# Design review of a nanobody against a DUF3368 protein

The target was a DUF3368 domain-containing protein from Cyanophyceae.

Target sequence: MIVVSDTSPITNLAAVNQLTLLHQLYGTIIIPQAVYEEMASLGYAVPGTIEIMTLSWIETRPVTQQNQVNQLLNKLDRGESEGIILALELGADILILDERKGRKVAQSLGLNITGILGLLLEAKQKELIMNIKPIVDQLILKAEFRISETLYRKVLTIAGE

Starting nanobody, numbered sequentially along its chain: EVQLQASGGGLVQAGGSLRLSCAASGRTSDIKAMAWFRQAPGKEREFVTAISWSGNITSYTDSVKGRFTISRDNAKNTVYLEMNSLKPEDTAVYYCATADLPAPSYWSNPALYDYWGQGTQVTVSS

All structures and effects on binding described here were computed by a predictive model, and none was measured in a laboratory.

## CDR1 and the middle of CDR3

Round 1 combined I31P, P102L and S105T in the binder. The backbone of I31, in CDR1, had hydrogen-bonded to target Q107. In CDR3, P102 had rested against target I113 and T114, while S105 had hydrogen-bonded to target E122 and touched Q125. The variant ranked better and became the best design so far.

L102 added contact with target N112 and a backbone hydrogen bond to T114, plausibly because leucine has the backbone NH that proline lacks. P31 and T105 kept the earlier bonds. Binder W53 gained contacts with target G110 and N112, while binder S29 and L101 lost some of theirs. This round alone could not apportion the credit.

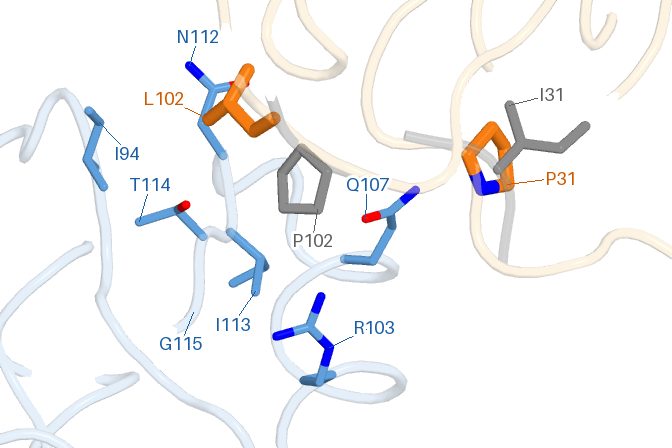
P102L and I31P near target Q107, N112, I113 and T114, with old side chains in gray, new ones in orange and target residues in blue. Each close-up shows one of several predicted models, with close polar atoms joined by dashes; only those that persist from model to model count as bonds in the text.

Round 2 tried P104D, at a CDR3 proline that had only grazed target E122. The model judged the variant far less likely to bind and could not place it reliably. Aspartate probably brought its negative charge too near the glutamate, and the loop may also have missed the stiffness of proline.

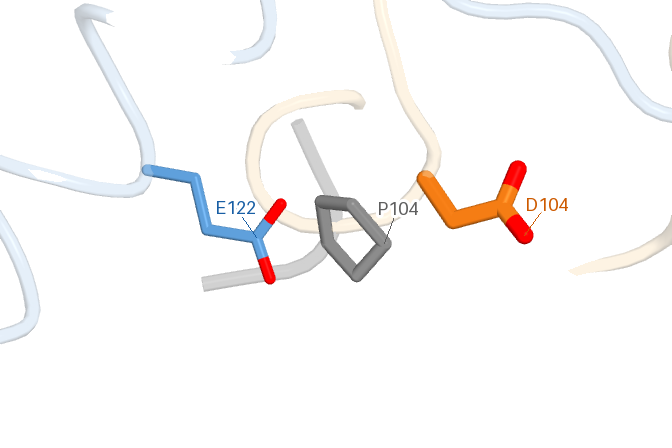
P104D beside target E122.

In round 3, L102Y replaced the leucine lying along target N112, I113 and T114. The ranking was essentially unchanged, and leucine stayed. Tyrosine reached target I94 as well but lost the backbone hydrogen bond to T114, so the gain and loss may have cancelled.

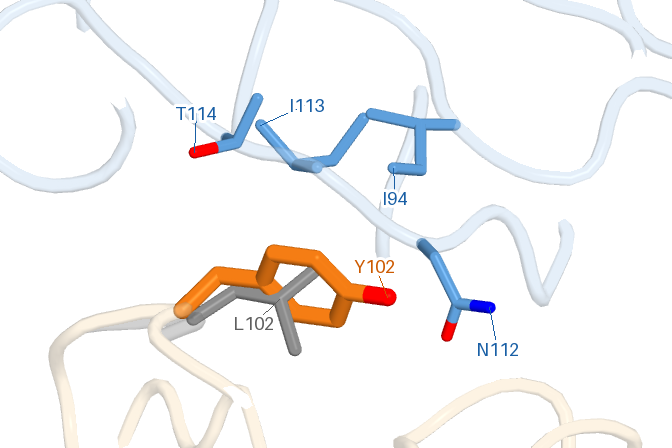
L102Y with target I94, N112, I113 and T114.

Round 4 made the neighboring replacement L101Y, where leucine had lightly brushed target L121, K154, V155 and I158. The calculation strongly disfavored it. No dependable complex emerged, but a reasonable inference is that the space among these helical residues was too tight for a rigid aromatic ring.

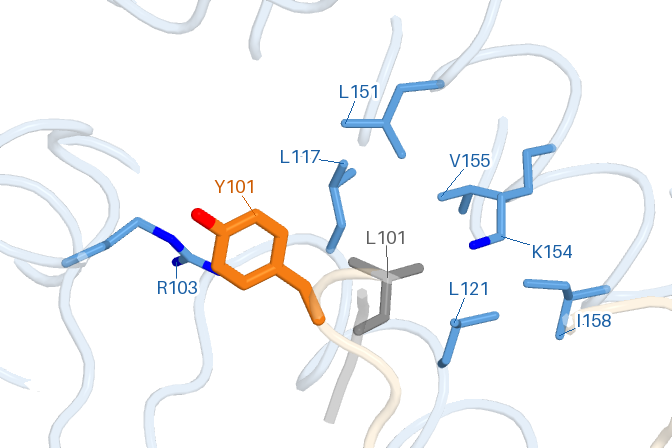
L101Y laid onto the earlier design's pose, among target L121, K154, V155 and I158.

Round 5 restored the starting CDR1 residue with P31I. The proline had hydrogen-bonded through its backbone to target Q107. This design was predicted to bind more tightly and was carried forward. I31 kept that bond, and binder S29 regained its own backbone bond to Q107, suggesting that proline had constrained the loop unhelpfully.

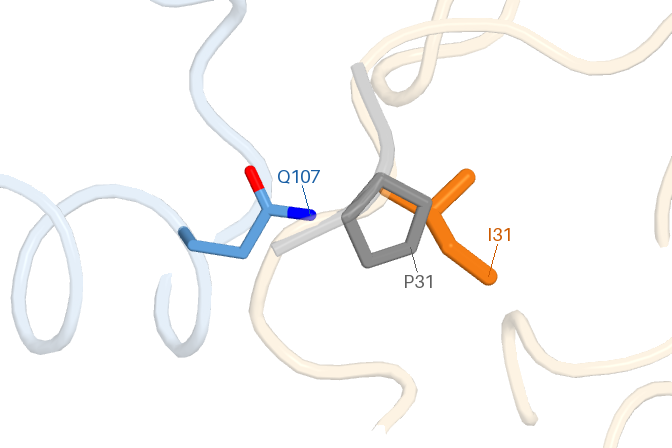
P31I next to target Q107.

## Around target Q107, N112 and K154

Round 6 changed all three binding loops through S29Y, S52K and D114Y. The backbone of S29 had bonded to target Q107, S52 had hydrogen-bonded to target N112, and D114 had formed a salt bridge with target K154. The variant ranked far worse, with no trustworthy binding geometry. Removing the charge pair or crowding either serine site could have been responsible.

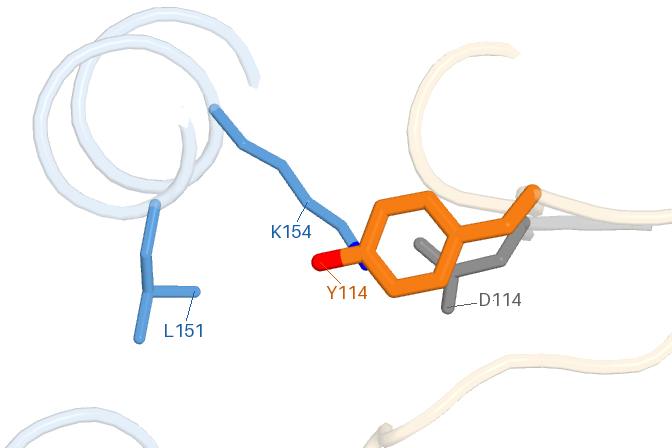
D114Y laid onto the earlier design's pose, with target L151 and K154.

Round 7 neutralized a CDR3 aspartate with D100N, at a position that had no lasting contact with the target. The modelled interaction was about as strong as before, and the replacement was not kept. N100 only skimmed target K154, so the charge here seemed to matter little.

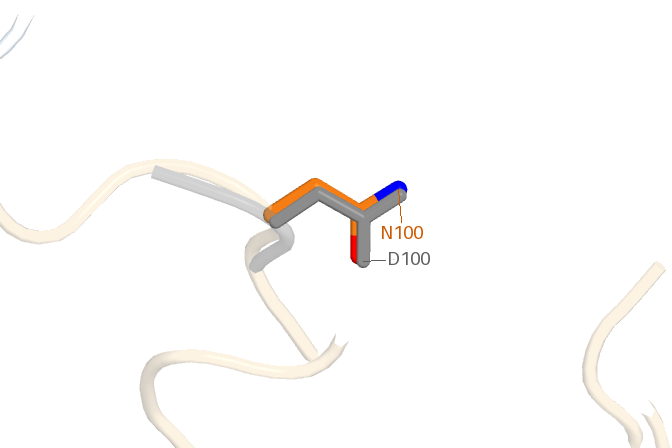
D100N, with no target residue close enough to be drawn.

## CDR3 along the L121 to K126 helix

Round 8 introduced T105Y. Threonine had hydrogen-bonded to target E122 through backbone and side chain, and had lain against E122 and Q125. Predicted binding weakened, so threonine remained. Tyrosine kept the backbone bond but exchanged the side-chain bond to E122 for one to target K126. Its wider reach apparently did not make up for the cost of fitting a large ring against this helix.

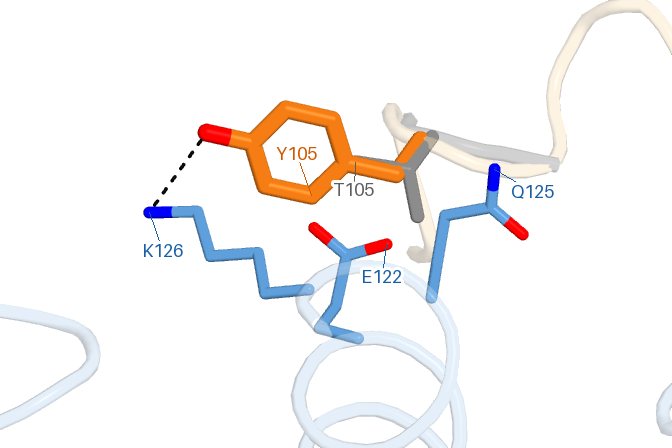
T105Y with target E122, Q125 and K126.

Round 9 applied A103R to the binder alanine that sat against target L121. The result was far less likely to bind, by the model, which found no convincing arrangement for the pair. A methyl group suited close approach to the nonpolar leucine, whereas a long, charged arginine probably had no room.

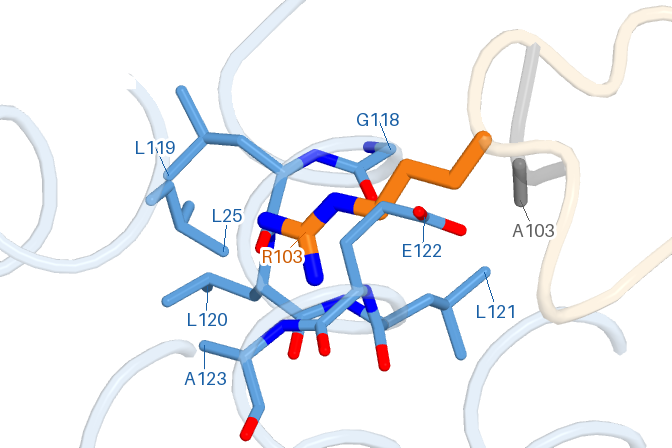
A103R laid onto the earlier design's pose, near target G118, L121 and E122.

Round 10 returned to serine with T105S, where threonine had bonded to target E122 and touched E122 and Q125. The calculation favored it, making it the best design so far. Serine kept the hydrogen bonds and the Q125 contact but no longer pressed against E122, so threonine's extra methyl group may have been an awkward fit. The design now differed from the start only by P102L, which singled out that replacement as the useful part of round 1.

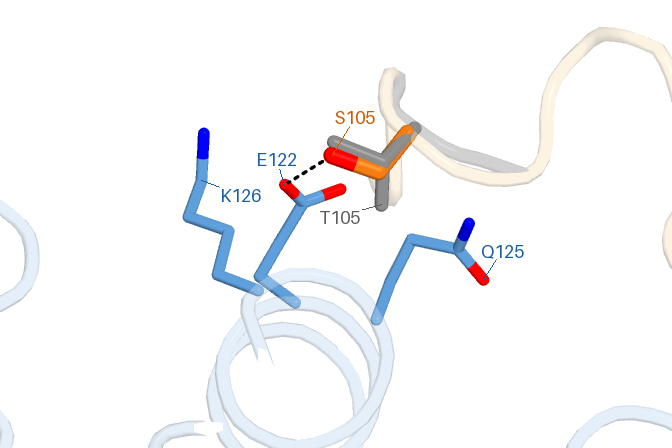
T105S beside target E122, Q125 and K126.

## The N112 loop and nearby helices

Round 11 brought together S29R, S52R and L102A. S29 had been in marginal contact with target K104 and Q107, S52 had bonded to target N112, and L102 had covered target N112 to T114. The design ranked far worse and had no reliable docked structure. Alanine offered much less nonpolar surface, and the arginines may have crowded the interface or met repulsion near target K104, but these effects could not be separated.

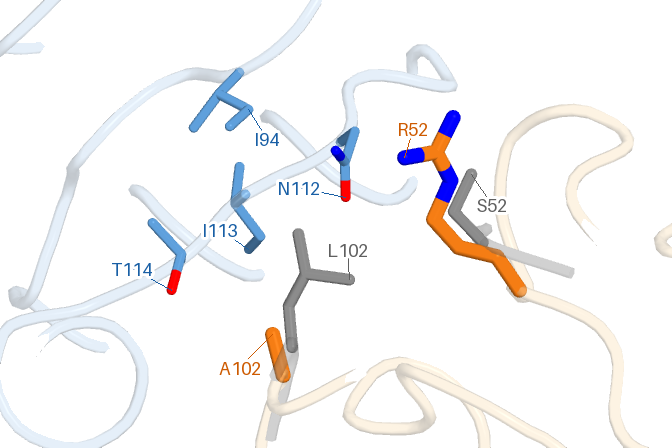
L102A and S52R with target I94, N112, I113 and T114.

Round 12 paired K32Y in CDR1 with Y106F in CDR3. K32 had touched target I113 while sitting near the like charge of target R103. Y106 had hydrogen-bonded to the backbone of target L121 and contacted L121, Q125 and I158. The modelled interaction got weaker, and neither replacement was kept.

Y32 removed the charge conflict and bonded to target R103, while F106 retained the ring contacts but lost the bond to L121. That loss was a plausible cause, although a cost from Y32 could not be excluded.

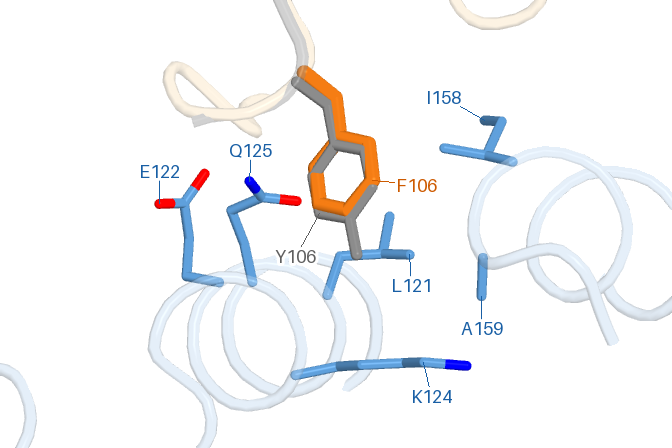
Y106F among target L121, E122, Q125 and I158.

Round 13 tested W53H, L102Q and S105F. W53, in CDR2, had lain over target Q107 and G110 and bonded to Q107 and N112. L102 had lined target N112 to T114, and S105 had bonded to target E122. The combination was heavily disfavored by the calculation, which left its placement uncertain. Smaller or more polar groups at 53 and 102 may have covered the target less well, and phenylalanine put a ring where tyrosine had already fared poorly.

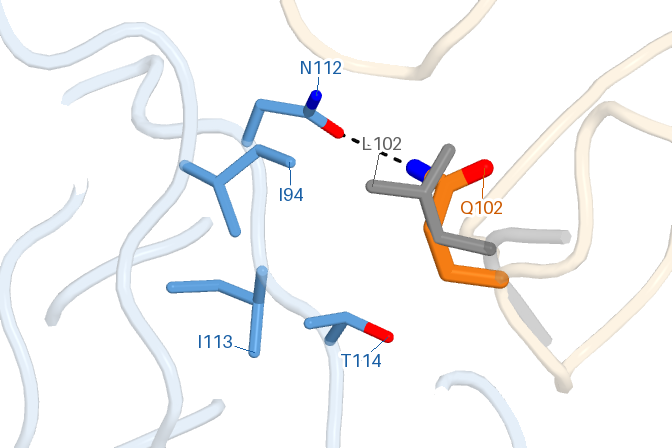
L102Q facing target I94, N112, I113 and T114.

## CDR3 between the E122 and K154 helices

Round 14 made the conservative replacement L112I in the binder, whose leucine had formed a backbone hydrogen bond to target K154. It ranked about level with the best design so far and was set aside. Isoleucine lost that bond and touched target I158 instead, while binder I57 met target I94, in what looked like an even trade.

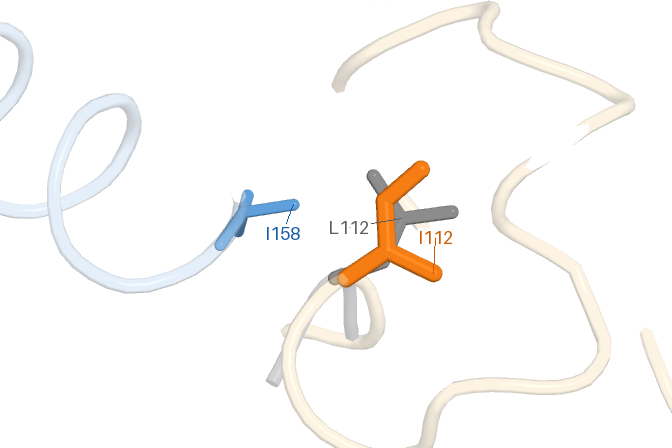
L112I beside target I158.

Round 15 changed adjacent residues with S105L and Y106N. S105 had hydrogen-bonded to target E122 and touched Q125, while Y106 had bonded to the backbone of target L121 and leaned on L121, Q125 and I158. The variant was predicted to bind more tightly, and both replacements were carried forward.

L105 kept the backbone bond to E122 and spread across target E122, Q125 and K126, whose side chains have nonpolar stems. N106 preserved the bond to L121 and added backbone and side-chain bonds to E122. The pair may have divided the work, with asparagine taking over serine's polar role and leucine supplying surface contact, but neither was tested alone.

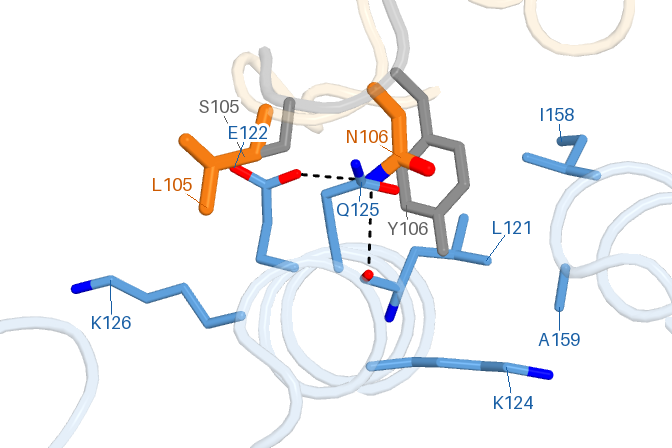
Y106N and S105L with target L121, E122, Q125 and K126.

## CDR2 and its neighboring loops

Round 16 joined K32S with W53R. K32 had contacted target I113 near R103, and W53 had covered target Q107 and G110 while bonding to Q107 and N112. The model rated binding far less likely and gave no credible complex. Any relief of repulsion at position 32 was apparently outweighed, perhaps by losing the broad tryptophan ring or the lysine's contact with I113.

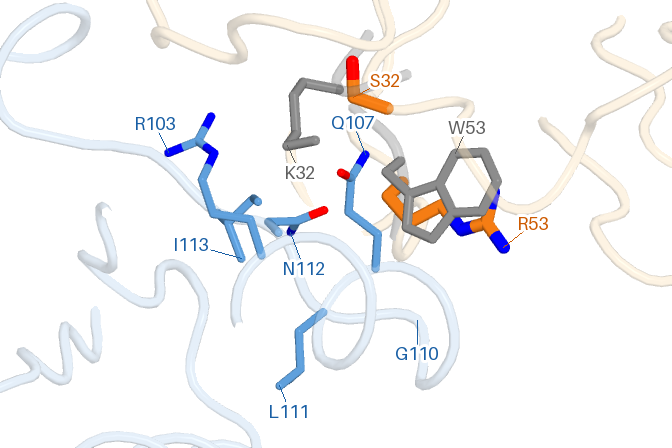
W53R and K32S near target R103, Q107, G110, N112 and I113.

Round 17 consisted of S54Y in CDR2 and N109Q in CDR3. S54 had bonded to target N112 through backbone and side chain, and N109 to the backbone of target I158. The design ranked worse and was dropped.

Y54 lost the side-chain bond to N112 and took over the contacts with target Q107 and G110 that binder W53 had held. Q109 bonded to target Q125 in place of I158. Displacement of the tryptophan was a likely cost, though the shift at 109 may have contributed.

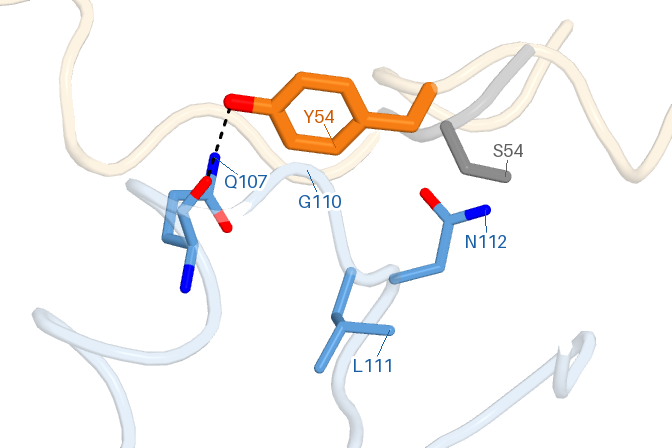
S54Y with target Q107, G110, L111 and N112.

Round 18 removed side chains with S52G and L101G. S52 had hydrogen-bonded to target N112, and L101 had made only glancing contact with target L121, K154, V155 and I158. The variant ranked far worse, could not be positioned with confidence and was not kept. The missing hydroxyl, a gap left by leucine and the added flexibility of glycine were all possible causes.

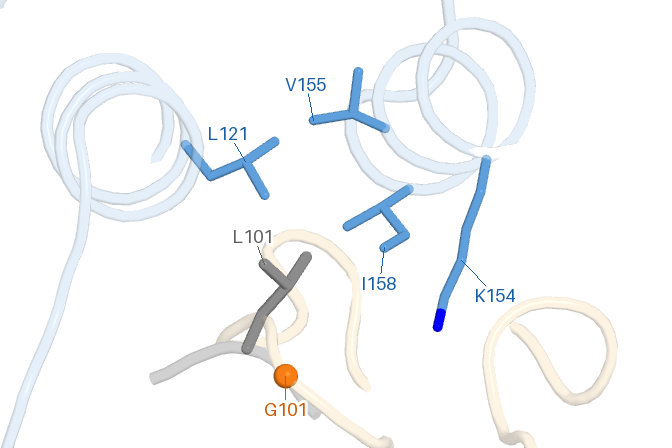
L101G among target L121, K154, V155 and I158.

## The whole interface

The best design overall came from round 15. It carried P102L, S105L and Y106N, ranked far better than the start and had a confidently predicted interface.

Final sequence: EVQLQASGGGLVQAGGSLRLSCAASGRTSDIKAMAWFRQAPGKEREFVTAISWSGNITSYTDSVKGRFTISRDNAKNTVYLEMNSLKPEDTAVYYCATADLLAPLNWSNPALYDYWGQGTQVTVSS

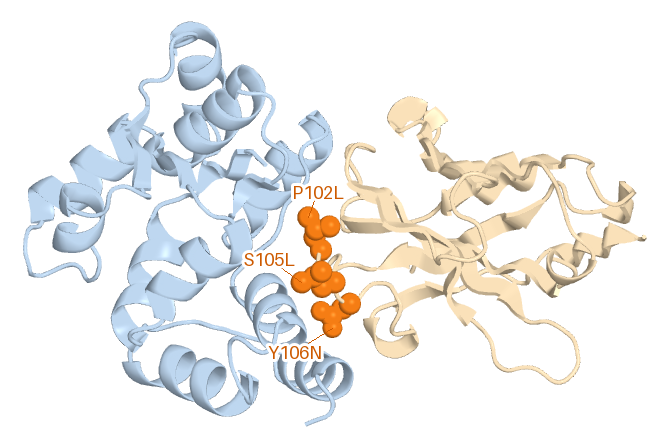
The whole final complex, with the target in pale blue, the binder in pale orange and side chains that differ from the start as orange spheres.

At the target's N112 to T114 loop, the predictions favored leucine at binder position 102, providing nonpolar contact and a backbone hydrogen bond; tyrosine did about as well. Beside it, the preferred design used the small polar binder residues S52, S54 and N56 to bond to target N112, with the W53 ring over target Q107 and G110. Isoleucine was favored over proline at binder position 31.

Along the target's L121 to K126 helix, the predictions favored a small alanine at binder position 103, proline at 104, and leucine at 105 paired with asparagine at 106, preserving hydrogen bonds to target E122 and the L121 backbone. The best design also retained the salt bridge from binder D114 to target K154 and the contact of binder K32 with target I113, though neither was probed alone.

The calculations argued against tyrosine at binder positions 101 and 105, arginine at 103 and aspartate at 104. Every combination that altered S52 or W53 also ranked far worse, so the predictions favored leaving that small hydroxyl and broad aromatic ring in place, with the caution that other replacements always accompanied those changes.